# A nanobody against a LexA family protein from Bradyrhizobium

A methionine, flanked by a histidine and a phenylalanine, lay at the heart of the site studied here. It belonged to the target, a LexA family protein from Bradyrhizobium; the family is best known for repressors that control bacterial DNA-damage responses. The binder was a nanobody, a single antibody domain of 116 residues.

Target sequence: MSQKSGARFTEKQGHYLAFIYTYSHMFGRPPAEADMRRHFGVSPPSVHQMIVTLERNGLIRRRADTPRSIEILVRPENLPILSWLGIKPSKSL

Starting nanobody: EVQLVESGGGLVQAGGSLRLFCAASGFTVSDSPIAWLRQAPGKRREWVALIYVTGRTPYADSVKDRFTISRDNAKNTVSLQMNSLKPEDTAIYFCARVLTLYGYLWGQGTQVTVSS

Residues were numbered sequentially along each chain as shown, not by an antibody scheme.

The methionine was M26 of the target, between H25 and F27. In the starting design, four binder residues packed against it: P33 in CDR1, Y52 and V53 in CDR2, and L101 in CDR3. Further out, the binder's Y102 met the target's R38, H39 and S90, while Y104, L105 and W106 covered P89 and L93.

Nothing here was measured: the complexes were modelled by computer, and each mutant was judged on its modelled binding interface. Every mutant was built on the working design, meaning the best one found up to that point.

## Y52W + Y102W

Y52W + Y102W was the mutant assessed here, and its predicted binding to the target was weaker than that of the working design. The working design was kept. Y52, in CDR2, had packed on the target's H25 and M26. Y102, in CDR3, had packed on R38, hydrogen-bonded to H39, and made a hydrogen bond to S90 through its own backbone. The model could not place either tryptophan with confidence. Tryptophan is larger than tyrosine and lacks its hydroxyl, which may have suited these spots less well. The two edits were not separated.

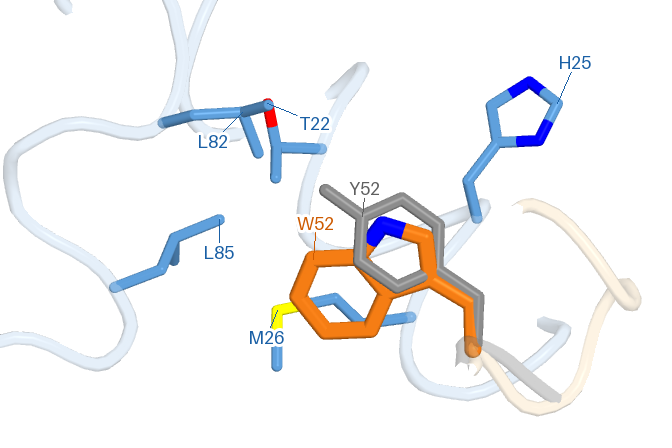
Y52W laid onto the earlier design's pose, with the old side chain in gray, the new one in orange and target residues including T22, H25 and M26 in blue. Here and below, any dashes link polar atoms that lie close in one sampled model; some don't hold up in repeat predictions, and the text doesn't count them.

## R56Q + G103H + Y104F + L105V

My guess, from the modelling, was that R56Q + G103H + Y104F + L105V strengthened binding compared with the working design, so all four edits were carried forward. In CDR2, R56 had packed on the target's H25 and hydrogen-bonded to Y21; Q56 kept only the packing. In CDR3, F104 packed on L93, where Y104 had packed on P89. H103 made no steady contact, and G103 had made only a slight one with S90. V105 lost the packing of L105 on L93, and W106 let go of P89. Phenylalanine's less polar ring may have suited L93, but the contacts dwindled overall and did not explain the gain.

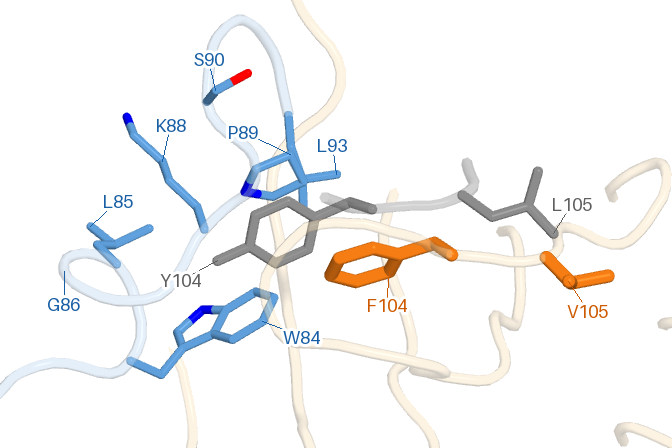
Y104F and L105V, shown with target residues including I87's neighbours K88, P89, S90 and L93.

## Q56N

For binding to the target, Q56N was predicted to be detrimental, and the working design stayed as it was. This single edit in CDR2 shortened the side chain while keeping its amide. Q56 had packed on the target's H25, whereas N56 only grazed it. The modelled pose also shifted, and the binder's W106 lost its packing on L93. The likely reason was reach: asparagine is one carbon shorter than glutamine.

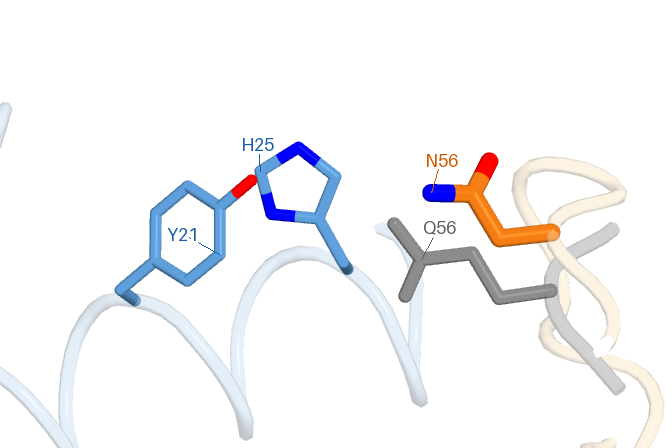
Q56N, shown with target residues Y21 and H25.

## P33W + Y102R

Binding-wise, the P33W + Y102R mutant was predicted to be badly impaired relative to the working design, which was retained. P33, in CDR1, had packed on the target's M26 and F27, and Y102, in CDR3, on R38. Neither W33 nor R102 found a trustworthy position in the model. One plausible problem was charge, since R102 would have brought a second positive group towards R38. With both edits present, the blame could not be divided.

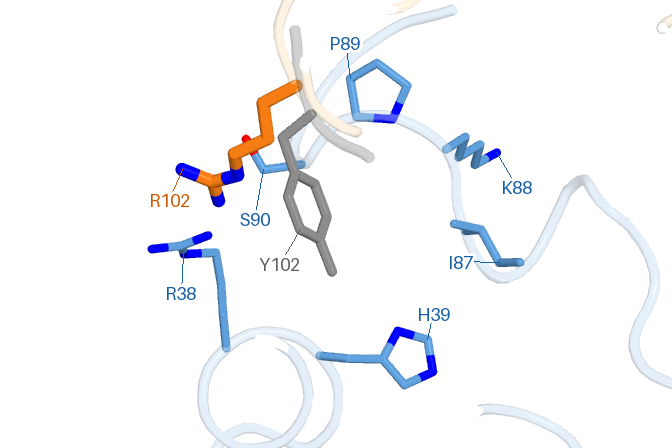
Y102R laid onto the earlier design's pose, shown with target residues including R38, H39 and S90.

## P33R + T54G

Following P33R + T54G, predicted binding to the target was greatly reduced, and the working design was not replaced. P33 had packed on the target's M26 and F27. T54, in CDR2, had done several jobs at H25: it paired backbone to backbone, its side chain hydrogen-bonded to the H25 backbone, and it packed there too. The model gave no reliable placement for either new residue. Glycine has no side chain with which to replace threonine's hydrogen bond, which probably contributed. How much of the loss came from R33 remained open.

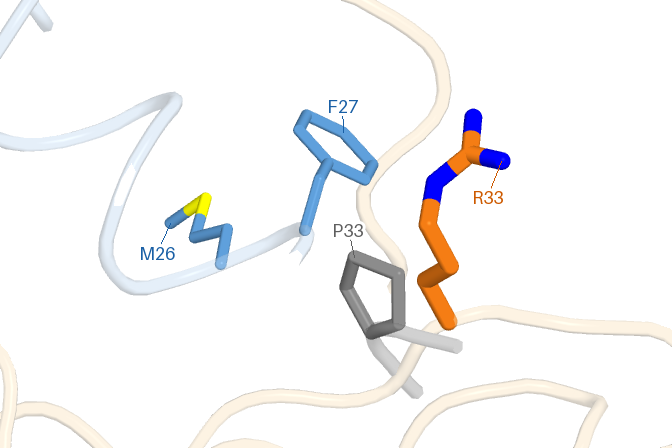
P33R, shown with target residues M26 and F27.

## L50M

With L50M in place, this binder was expected to bind the target more tightly than the working design, and the edit was carried forward. L50, in CDR2, had packed on the target's M26. M50 kept that contact and added W84. Elsewhere, the side chain of W47 gained a hydrogen bond to the backbone of I87, and L101 gained packing on L85. As the only edit, L50M could be credited with the change. Methionine's longer nonpolar side chain probably helped it touch both M26 and W84.

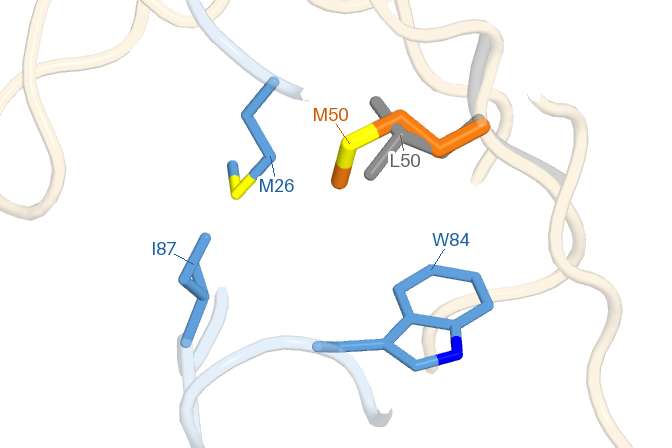
L50M, shown with target residues M26, W84 and I87.

## V53Q + F104P

V53Q + F104P was the next mutant assessed, and its predicted binding to the target was far weaker than that of the working design, which stayed in place. V53, in CDR2, had paired backbone to backbone with the target's H25 and M26 while packing on M26, F27 and G28. F104, in CDR3, had packed on I87. Both replacements were left without a dependable pose. Glutamine is longer and more polar than valine, so it was probably a poorer match for M26 and F27. The share owed to P104 was unknown.

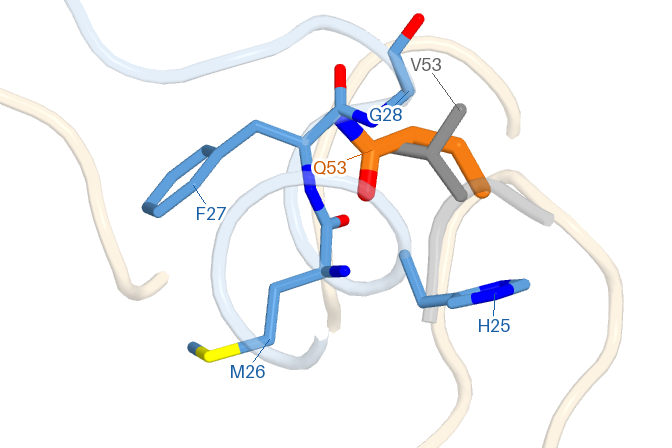
V53Q laid onto the earlier design's pose, shown with target residues H25, M26, F27 and G28.

## V53L + L99Y

My guess, again from the modelling, was that V53L + L99Y weakened binding severely compared with the working design, so neither edit was kept. L53 still paired through its backbone with the target's H25 and M26 and still packed on M26 and F27, but it lost G28. In CDR3, Y99 brushed F27 just as lightly as L99 had. Y102 gained packing on H39, while Y52 lost T22 and L101 lost L85. Leucine's extra bulk may have been unwelcome at position 53, though these modest changes hardly explained so large a drop.

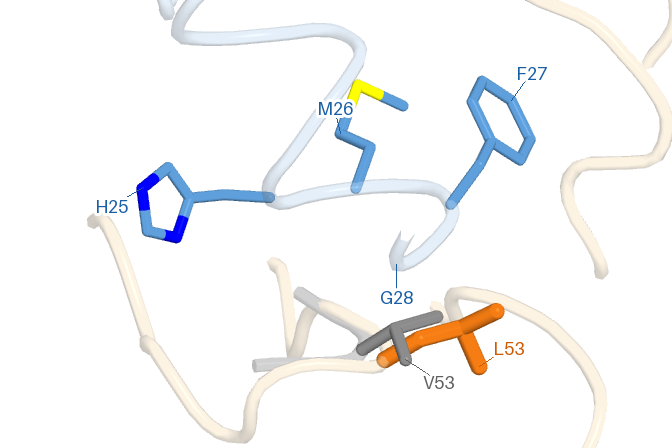
V53L from the mutant that also carried L99Y, shown with target residues H25, M26, F27 and G28.

## V53L

For binding to the target, V53L alone was predicted to be strongly detrimental, and the working design was kept. L53 held its backbone pairing with the target's M26 but lost the one with H25, and it packed on M26 and F27 without G28. W47 lost its hydrogen bond to the I87 backbone, and L101 lost its packing on I87. Y102 gained a hydrogen bond to H39. Here the edit was isolated: replacing valine with the larger leucine was enough for a large predicted loss. Size was again the likeliest reason.

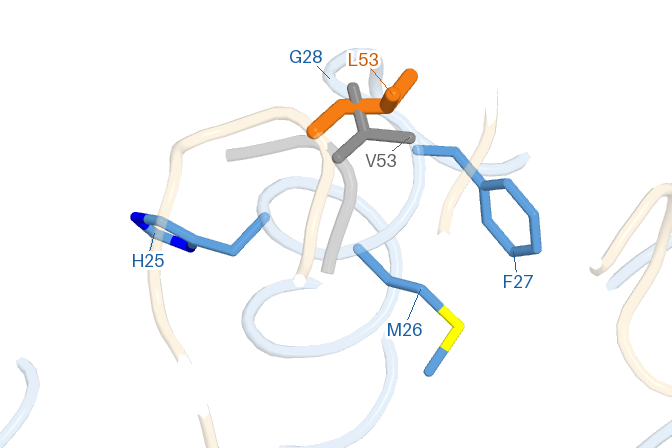
V53L as a single edit, shown with target residues H25, M26, F27 and G28.

## M50I + T54Q + V98L + L99V

Binding-wise, the M50I + T54Q + V98L + L99V mutant was predicted to be severely impaired, leaving the working design unchanged. M50 had packed on the target's M26 and W84, and T54 had held H25 through hydrogen bonds and packing. In CDR3, V98 had packed on F27, which L99 only skimmed. None of the four new side chains could be positioned with confidence. Isoleucine is shorter than methionine and may not have spanned M26 and W84 as well. The combination did not show which edit mattered most.

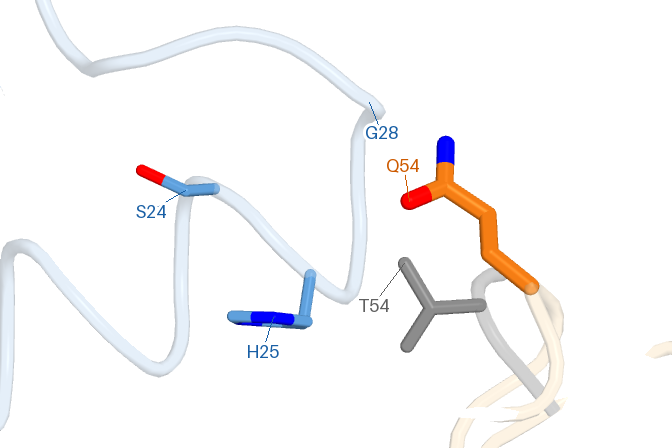
T54Q, shown with target residues S24, H25 and G28.

## P33I + L101W

Following P33I + L101W, predicted binding to the target fell far below that of the working design, which was retained. P33 had packed on the target's M26 and F27. L101, in CDR3, had touched six residues: F19, Y23, M26, F27, L85 and I87. The model was unsure where I33 and W101 belonged. Tryptophan is much larger than leucine and may have been too big for such a crowded neighbourhood. I33 could have contributed as well.

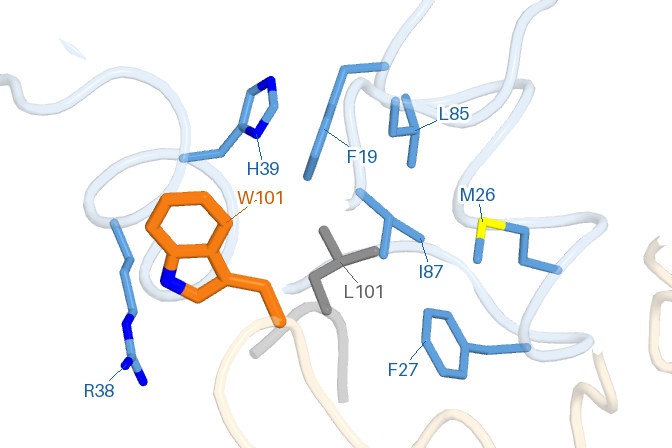
L101W laid onto the earlier design's pose, shown with target residues including F19, M26, F27, L85 and I87.

## Q56M + L99V

With Q56M + L99V, this binder was expected to bind the target more tightly than the working design, and both edits were carried forward. Q56 had hydrogen-bonded to the target's Y21 and packed on H25; M56 kept the packing and gave up the hydrogen bond. V99 grazed F27 much as L99 had. Methionine is about as long as glutamine but nonpolar, which may have suited packing on H25. The contacts showed no clear gain, however, and the two edits were not tested apart.

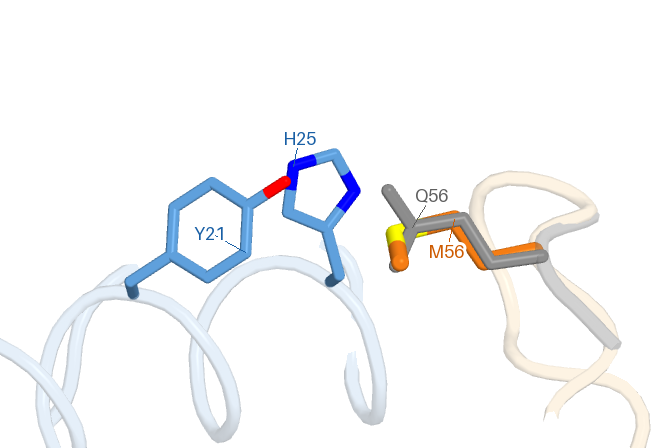
Q56M, shown with target residues Y21 and H25.

## T54K + P58M

T54K + P58M was the mutant assessed here, and its predicted binding to the target was far weaker than that of the working design. Neither edit was kept. T54 had made backbone and side-chain hydrogen bonds to the target's H25 and packed against it. P58, also in CDR2, had packed on W84. K54 and M58 both lacked a convincing pose. Lysine is longer than threonine and charged, so it was probably a poor substitute at H25. The effect of M58 could not be read separately.

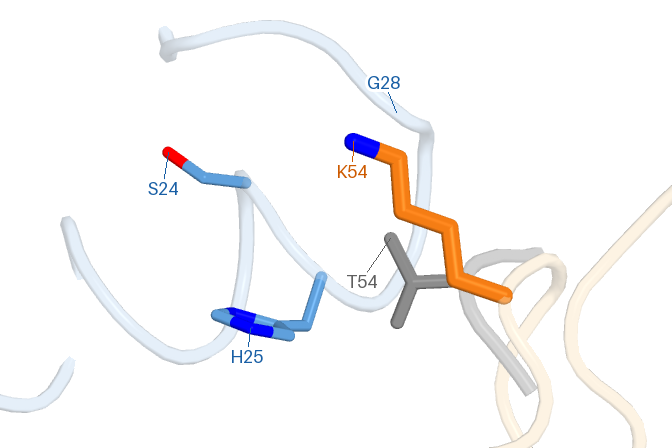
T54K, shown with target residues S24, H25 and G28.

## V53P + T54S + P58L + V98I

My guess, on the model's evidence, was that V53P + T54S + P58L + V98I weakened binding drastically, and the working design stood. The edits altered the backbone pairing and packing of V53 at the target's H25 to G28, the hold of T54 on H25, the packing of P58 on W84, and that of V98 on F27. No new residue settled into a confident position. Proline has less capacity for backbone hydrogen bonding, a likely handicap at position 53. S54 kept a hydroxyl, but its own effect was hidden among the others.

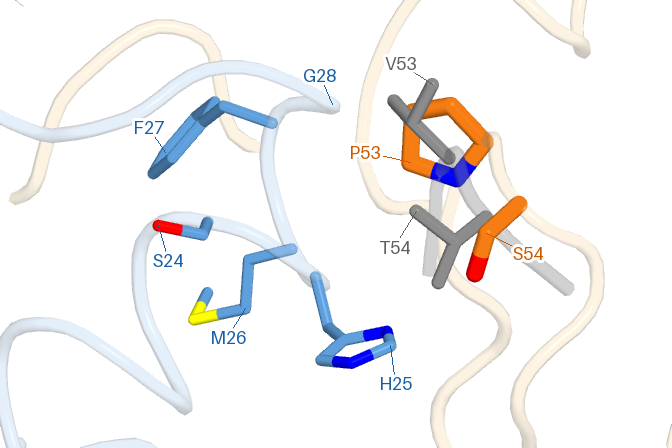
V53P and T54S laid onto the earlier design's pose, shown with target residues S24, H25, M26, F27 and G28.

## Y52R + V98F + L101K + F104Y

For binding to the target, Y52R + V98F + L101K + F104Y was predicted to be highly detrimental, so the working design was kept. Y52 had packed on the target's T22, H25 and M26, V98 on F27, and L101 on its six neighbours, while F104 had only skimmed I87. The model offered no firm placement for any replacement. K101 would have put a positive charge among mostly nonpolar side chains, a probable source of trouble, though not necessarily the only one.

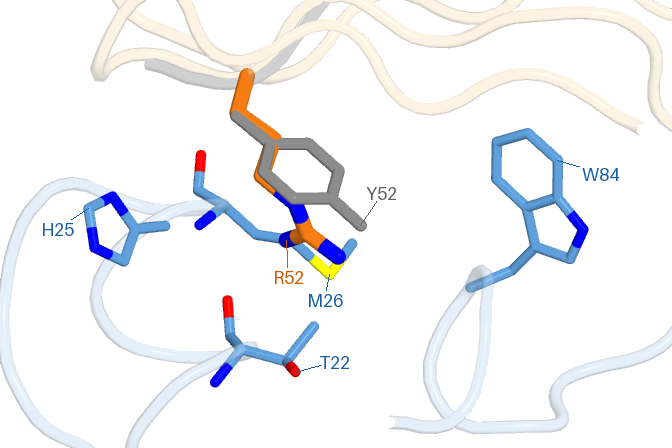
Y52R laid onto the earlier design's pose, shown with target residues T22, H25, M26 and W84.

## V53A + F104D

Binding-wise, the V53A + F104D mutant was predicted to be severely impaired, and the working design was again retained. V53 had joined backbone pairing with the target's H25 and M26 to packing on M26, F27 and G28. F104 had made only a slight contact with I87. Neither A53 nor D104 was placed with confidence. Alanine is smaller than valine and offers less surface for packing, which may have hurt, but D104 introduced a negative charge at the same time.

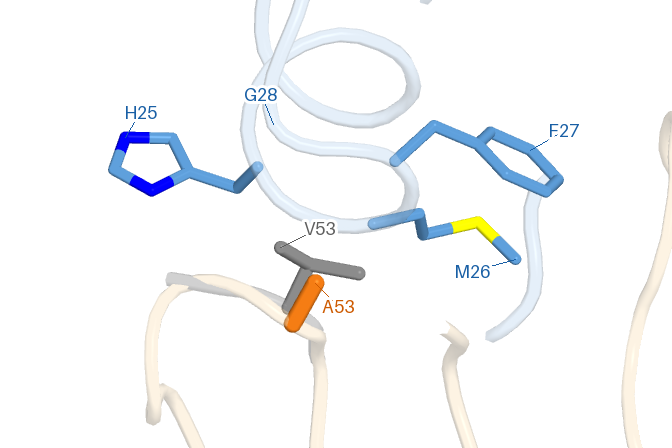
V53A laid onto the earlier design's pose, shown with target residues H25, M26, F27 and G28.

## The best design

The overall best was the mutant that added Q56M + L99V. Relative to the start it carried L50M, R56M, L99V, G103H, Y104F and L105V, and its predicted binding was far stronger.

Final nanobody: EVQLVESGGGLVQAGGSLRLFCAASGFTVSDSPIAWLRQAPGKRREWVAMIYVTGMTPYADSVKDRFTISRDNAKNTVSLQMNSLKPEDTAIYFCARVVTLYHFVWGQGTQVTVSS

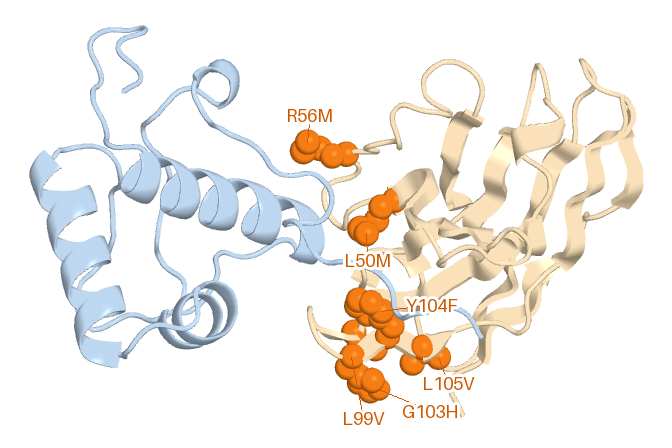
The whole final complex, with the target in pale blue, the binder in pale orange and the side chains that differ from the start as orange spheres.

## What this target wants from a binder

The predictions favor a compact nonpolar core around the target's M26 and F27, edged by hydrogen bonds at H25. Binder position 53 gave the clearest warning: valine was best, leucine alone cost a great deal, and mutants with glutamine, proline or alanine there also fared far worse. Position 54 favored threonine, which served H25 with both backbone and side chain; glycine, glutamine, lysine and serine all appeared in poor mutants, always beside other edits.

At position 50, methionine is favored for touching both M26 and W84. Position 56 appears to want a long side chain that can pack on H25. Asparagine was too short, and methionine did well without the hydrogen bond to Y21, though it arrived together with L99V.

Leucine at 101, proline at 33 and 58, valine at 98, and tyrosine at 52 and 102 are the safest choices. Their replacements all came in combinations that lost, so the evidence is suggestive rather than clean. The predictions give little reason to put charge or extra bulk against M26 and F27, or another positive charge near R38. Phenylalanine at 104 is reasonable, but its contacts varied and its own contribution was never isolated.